# Side-chain edits to a minibinder against a DUF7007 protein

The target is a DUF7007 domain-containing protein from Pseudomonadota, and the sequence used may represent a single domain. Its binding site combines helices bearing aromatic and aliphatic side chains with strands and loops that carry several acidic residues.

Target sequence: MRAINWGPTHSITELFSGCSVLDCSNHGGVIVSRETLHTHVYFEKLKLLDLSKFELESGDYAFEQDCDSSIVLALIPRDILKSHYDYCSTESGYKEFQNSCLDIIKNFNPEIYSAIFE

Starting minibinder, 73 residues: DIERELEELARAEERMRDSREGASPSSRRRLVAAARAFEDGGPSLSPETRERIRRRLLRLAVAFGAFELLKKR

At the start, binder helix 3 lays L58 and V62 against target F97 and its neighbors. The binder's C-terminal tail runs past target V21, L73, Y85 and D86, while helix 1 and the following loop reach target N107, F108 and D66.

All contacts and outcomes come from structures predicted by computer and evaluated at the interface, not from measurement. Each candidate is made from, and compared with, the working design, meaning the highest-ranked sequence so far.

## Helix 1, the following loop and the tail

The first candidate changes R to A at position 11 and ranks about the same. This helix 1 arginine has no lasting contact with the target, which may explain the indifference, although the alanine variant cannot be placed reliably. The starting sequence remains the working design.

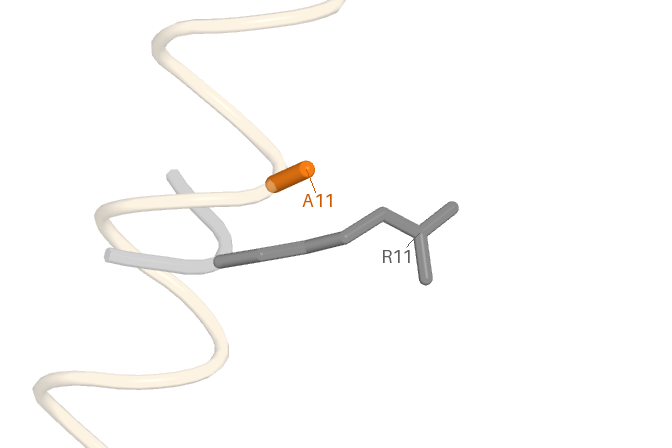
R to A at position 11, with the old side chain gray and the new one orange; target residues, blue in close-ups, are too distant to appear here. Only one of the repeated predictions is pictured each time, with dashes for its possible hydrogen bonds; some don't hold up in repeat predictions, and the text doesn't count them.

Combining G to H at position 22, P to A at position 43 and F to Y at position 67 raises predicted affinity. Binder G22 only grazes target D66, whereas histidine packs against and hydrogen-bonds to target H27, E64 and D66. In the tail, Y67 keeps the phenylalanine's contacts with target V21 and L73, adds packing against S69 and Y85, and hydrogen-bonds to S69 and the Q65 backbone.

Both new rings carry polar groups, which plausibly suits these partly polar surfaces and outweighs a lost hydrogen bond from binder R20 to the target F108 backbone. Position 43, in helix 2, stays out of steady contact. No single edit can take the credit, and all three are carried forward.

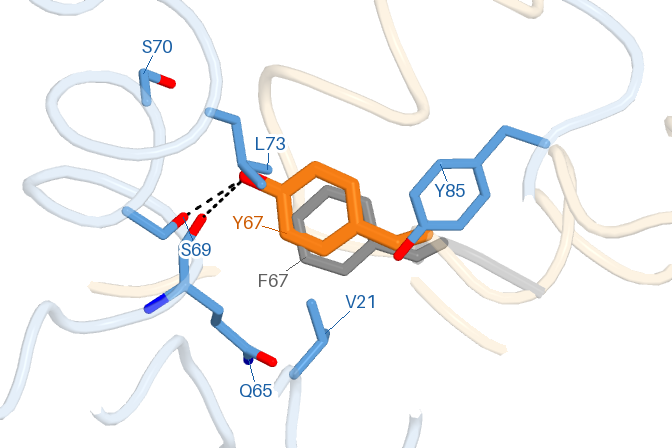
F to Y at position 67, among target V21, Q65, S69, S70, L73 and Y85.

With G to N at position 65 and K to Q at position 72, the candidate ranks lower and is dropped. In the working design, G65 lightly touches target Q65 and D66, while K72 rests against target D86 and pairs its backbone with that of H84. The variant's placement is uncertain, so its contacts offer no explanation. Losing either glycine's flexibility or a positive charge near target D86 could matter.

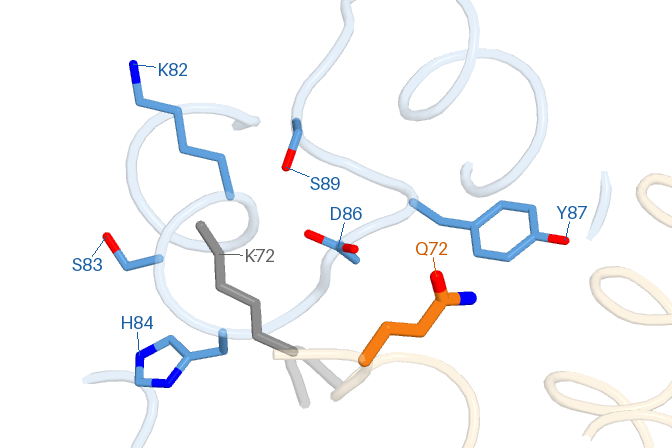
K to Q at position 72, overlaid on the earlier design's pose beside target K82, S83, H84 and D86.

## Helix 3 and its flanking contacts

After an edit of L to M at position 58, the binder is predicted to bind far more tightly. Leucine at this helix 3 position sits against target Y87, E96 and F97, and methionine retains these while also reaching S100. Its longer, unbranched chain probably follows the surface more closely. Elsewhere, binder R54 and R55 gain salt bridges to target D86 and E96, respectively, and binder G65 gains a backbone hydrogen bond to target Q65. Binder E51 no longer lies near the like-charged target E96, though binder L70 loses contact with target Y87. M58 enters the working design.

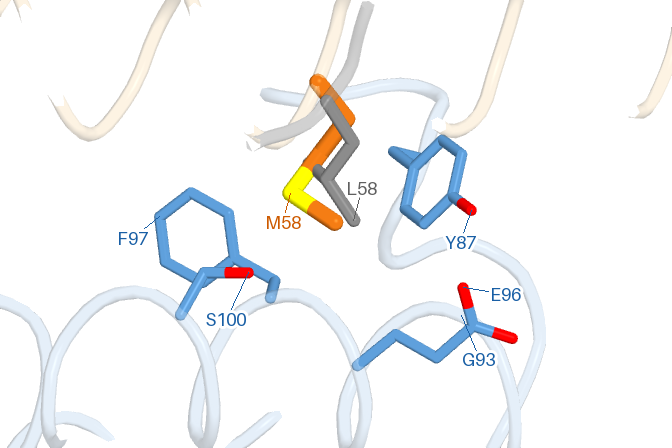
L to M at position 58, facing target Y87, G93, E96, F97 and S100.

The next candidate carries H to Y at position 22, R to V at position 55 and K to Y at position 72, and its predicted affinity is far lower. Binder Y22 lies against target D66 and C67 without the histidine's hydrogen bond. Valine cannot replace the salt bridge to target E96, and binder Y72 only skims target D86 and Y87, where lysine engages the stretch from K82 to D86. The salt bridge from binder R54 also disappears. New tail contacts from binder L70 and R73 apparently fail to compensate, and none of the edits is kept.

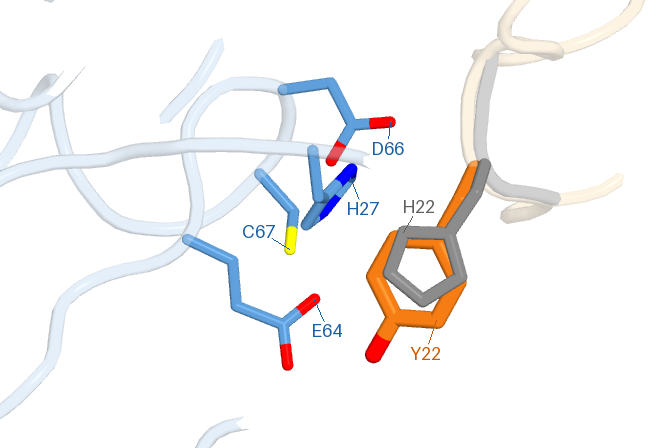
H to Y at position 22, near target H27, E64, D66 and C67.

Pairing R to Y at position 54 with M to F at position 58 gives a candidate that ranks far lower. Binder Y54 still leans on target Y87 but has no charge to pair with D86. Binder F58 keeps target Y87 and F97 while losing E96 and S100. Binder V62, G65 and L70 also shed contacts, suggesting that the rigid rings disturb how the helix and tail sit. The working design is unchanged.

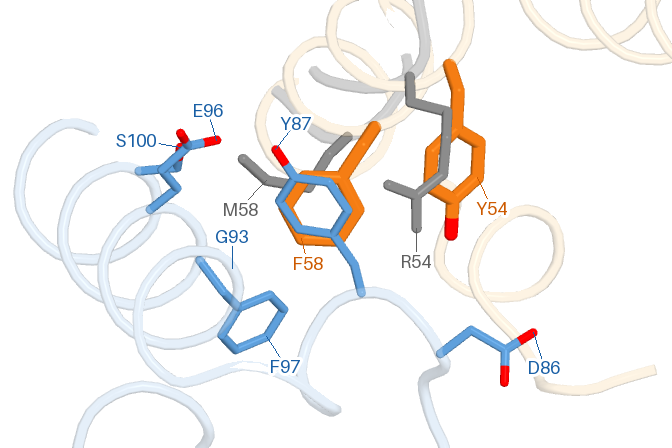
M to F at position 58 and R to Y at position 54, with target D86, Y87, E96, F97 and S100.

On its own, R to N at position 55 lowers predicted affinity sharply. The short, neutral asparagine hydrogen-bonds to target Y87 in place of the salt bridge to E96. This fits the earlier candidate containing valine and suggests that the position needs both reach and positive charge, so R55 stays.

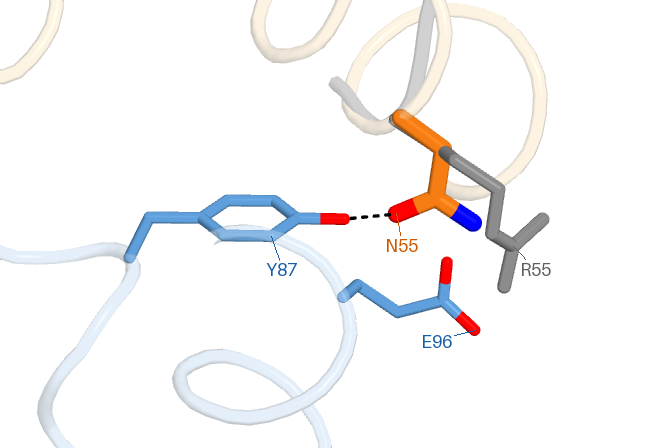
R to N at position 55, beside target Y87 and E96.

## The strand surface and the tail

A candidate with R to K at position 28 and E to Q at position 68 is predicted to bind more weakly. On binder helix 2, lysine preserves the hydrogen bond to target Q65. In the tail, glutamine removes a negative charge near target D23, which might be expected to help, but it hardly contacts that residue. The backbone bond between binder G65 and target Q65 is lost as well. These changes explain the result only in part, and both edits are discarded.

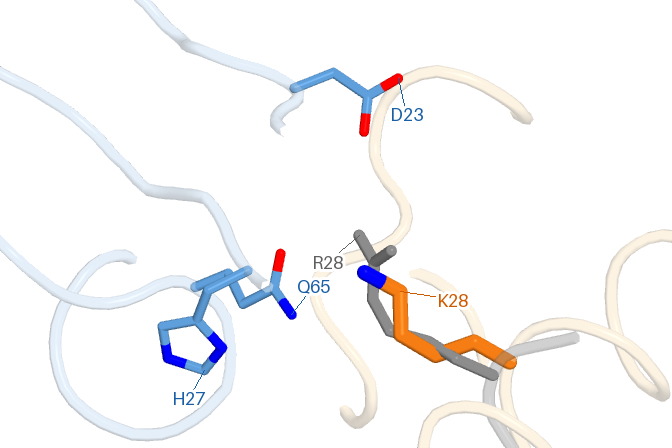
R to K at position 28, with target D23, H27 and Q65.

Changing M to K at position 16 and K to L at position 71 yields a higher-ranking candidate. On helix 1, K16 packs against target F108, which methionine only brushes. In the tail, L71 gives up a hydrogen bond to target T13 but stays against Y85. Lysine's methylene groups and leucine's nonpolar branches can both lie on aromatic rings, so either edit may contribute. The pair joins the working design.

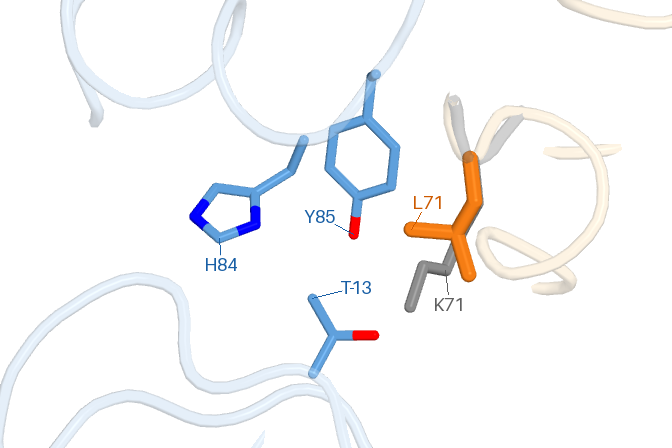
K to L at position 71, next to target T13, H84 and Y85.

With M to S at position 58 and K to Y at position 72, predicted binding is far weaker, and the edits are not retained. No dependable model of this complex emerges. Serine is probably too small to cover methionine's footprint on target Y87, E96, F97 and S100, and tyrosine may again unsettle the tail along target K82 to D86.

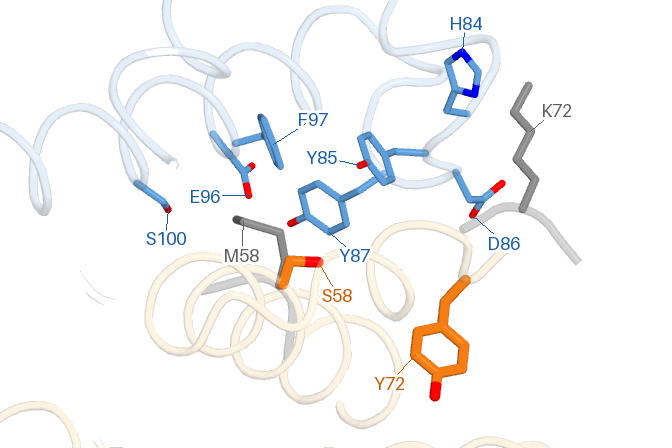
K to Y at position 72 and M to S at position 58, overlaid on the earlier design's pose with target H84, Y85, D86, Y87, E96, F97 and S100.

## The helix 1 edge and the start of the tail

An edit of E to R at position 21 ranks lower and is set aside. Neither side chain at this loop position holds a contact with the target, so the contacts leave the decline unexplained.

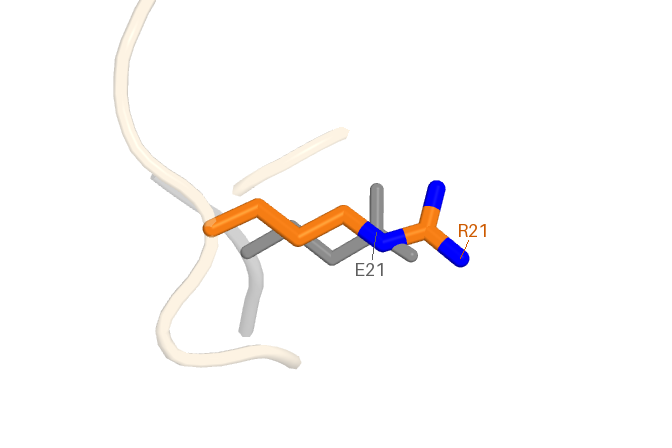
E to R at position 21, with no target residue near enough to draw.

For R to I at position 17 together with E to D at position 68, predicted affinity is lower. Binder I17 lies against target N107 and F108 but lacks the backbone hydrogen bond to N107 seen with arginine. Binder D68 gains a hydrogen bond to target S11, yet its charge remains close to target D23. The exchange seems unfavorable overall, and neither edit is adopted.

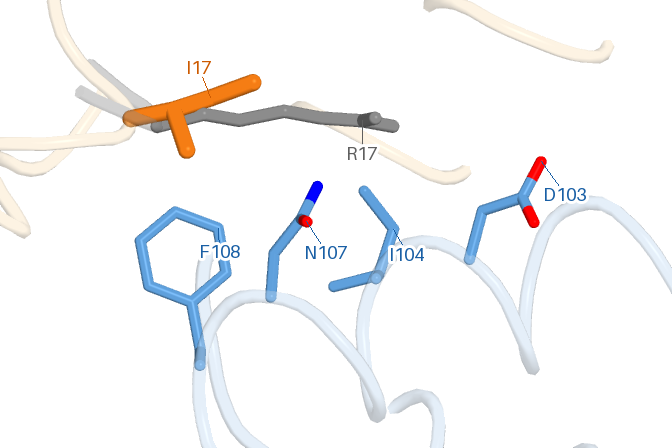
R to I at position 17, facing target D103, I104, N107 and F108.

The candidate bearing R to Y at position 17 and R to L at position 54 is predicted to bind more weakly. Tyrosine spreads across target I104, N107 and F108, again without the hydrogen bond. Leucine forfeits the salt bridge to target D86 and most of the contact with Y87. Added packing apparently does not repay these losses, and both arginines remain.

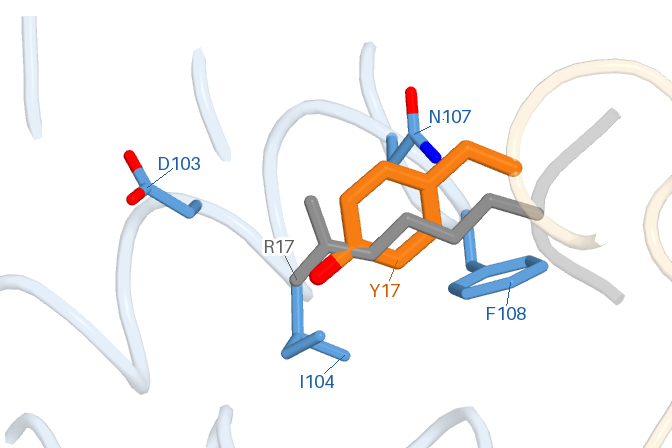
R to Y at position 17, with target D103, I104, N107 and F108.

Editing F to L at position 64 and Y to H at position 67 lowers the rank. Position 64, on helix 3, makes only marginal contact either way. Binder H67 keeps target V21 and the hydrogen bond to S69 but loses L73 and Y85, which suggests that ring size matters alongside hydrogen bonding. Binder L71 and K72 gain some packing, while H22 and M58 lose some and L70 loses its backbone bond to target D86. The working design stands.

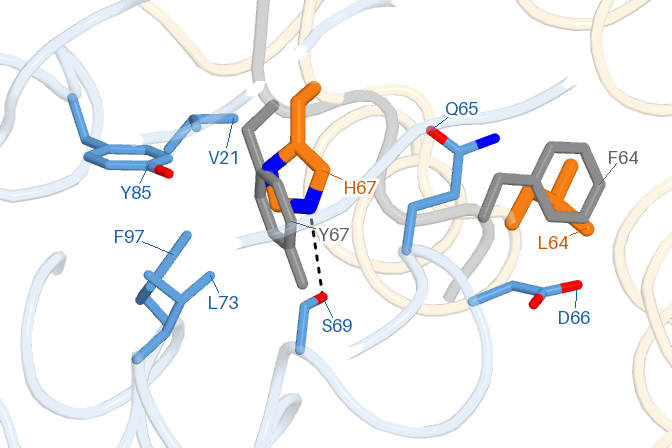
Y to H at position 67 and F to L at position 64, among target V21, Q65, D66, S69, L73 and Y85.

Together, R to I at position 17, D to R at position 18 and E to D at position 68 leave predicted affinity about level. Binder I17 and D68 make the same contacts as in their earlier pairing, so the added R18 appears to offset that pair's cost. The contacts do not show how, since neither residue at position 18 steadily meets the target. The edits are not carried forward.

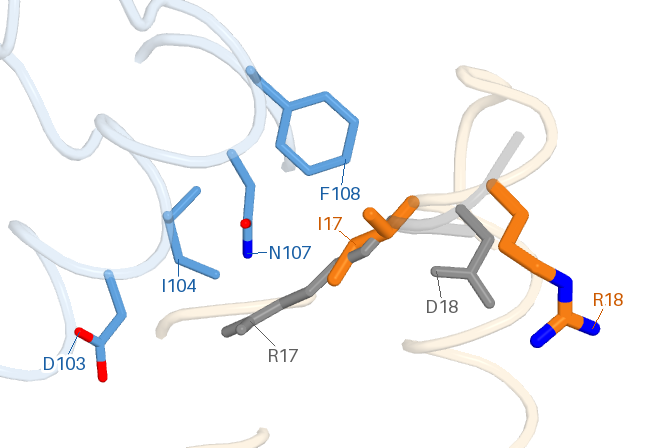
R to I at position 17 and D to R at position 18, near target D103, I104, N107 and F108.

## The surface around target S100 and the binder's periphery

A candidate combining H to R at position 22 with V to Y at position 62 ranks far lower and is rejected. Its position on the target is unresolved, so any explanation is tentative. Binder V62 fits against target F97, S100 and C101, where tyrosine may be too bulky, and arginine may not reproduce histidine's hydrogen bonds to target E64 and D66.

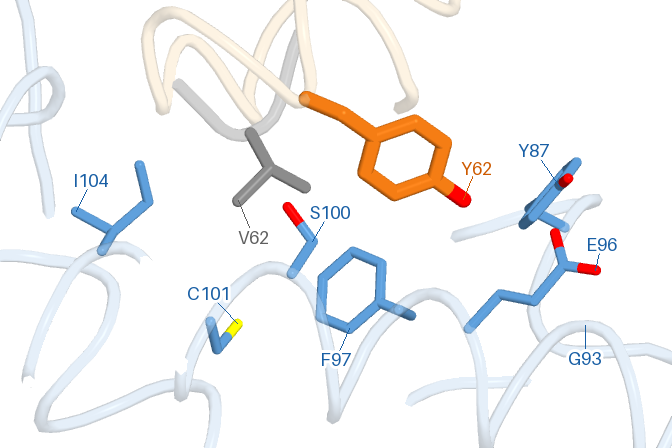
V to Y at position 62, with target Y87, E96, F97, S100, C101 and I104.

Changing R to K at position 59 makes essentially no difference to the rank. Both side chains only graze target S100, consistent with a charge-preserving edit at the rim, although binder M58 loses its own contact with that serine. The working design keeps R59.

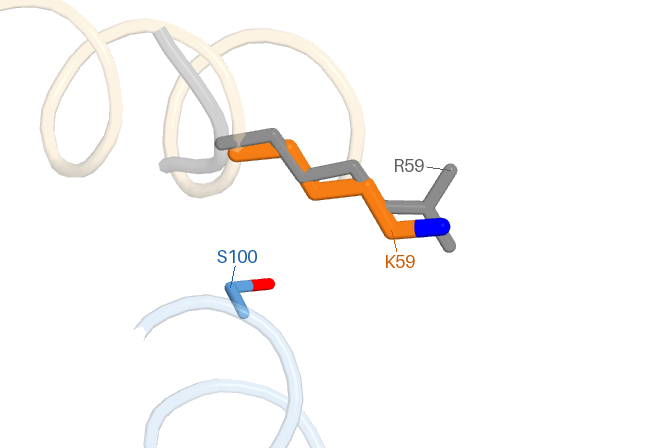
R to K at position 59, beside target S100.

With R to I at position 17, V to A at position 32 and R to K at position 59, the binder is predicted to bind far more weakly. Binder I17 now has no stable target contact, and K59 skims target Y87. Binder H22 loses target H27, binder A23 loses its hydrogen bond to target D66, and binder R55 loses its salt bridge to target E96. Position 32, on helix 2, makes no steady target contact, but shrinking it might alter packing within the binder. That effect is not isolated, and the candidate is dropped.

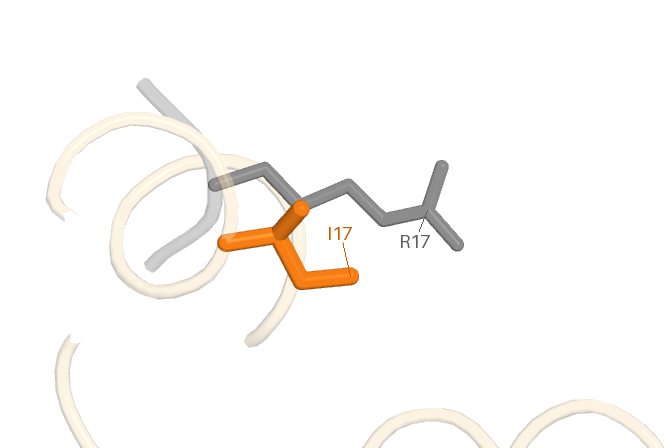
R to I at position 17, with the old binder overlaid on the new pose and no target residue close enough to draw.

## The whole interface

The best design overall carries K16, H22, A43, M58, Y67 and L71. It ranks far higher than the starting sequence, and its interface is predicted with confidence.

Final sequence: DIERELEELARAEERKRDSREHASPSSRRRLVAAARAFEDGGASLSPETRERIRRRLMRLAVAFGAYELLLKR

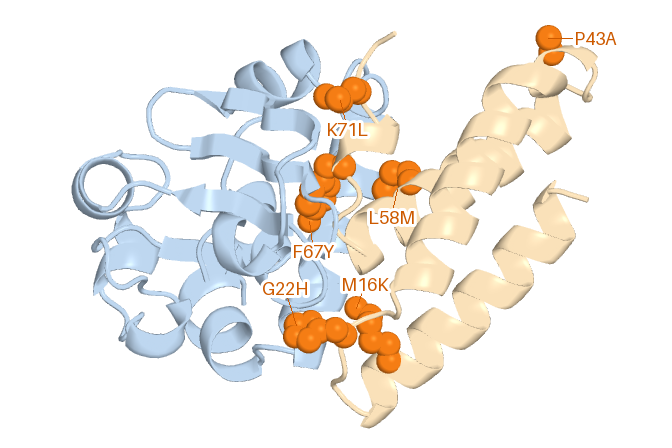
The final complex, with the target pale blue, the binder pale orange and side chains that differ from the start shown as orange spheres.

On binder helix 3, the predictions favor a flexible, nonpolar methionine at position 58, spanning target Y87, E96, F97 and S100. This is the only edit that improves on the working design when made alone. Beside it, compact V62 meets target F97, S100 and C101, and long, positive side chains at positions 54 and 55 pair with target D86 and E96. Of those two, R55 has the more direct support.

Elsewhere the evidence comes from combined edits. The favored tail has a large, hydrogen-bonding ring at position 67, leucines at 70 and 71 against target Y85, and lysine at 72, with backbone bonds to target H84 and D86. Histidine at binder position 22 supplies hydrogen bonds to target E64 and D66, while binder K16 and R17 lie against target F108.

The predictions argue against neutralizing binder position 55 or placing arginine at position 21. They also disfavor combinations that remove the charge at 54 or 72, put phenylalanine or serine at 58, enlarge 62, replace histidine at 22 or shrink the ring at 67. Overall, they favor closely fitted nonpolar contacts bordered by intact salt bridges and hydrogen bonds.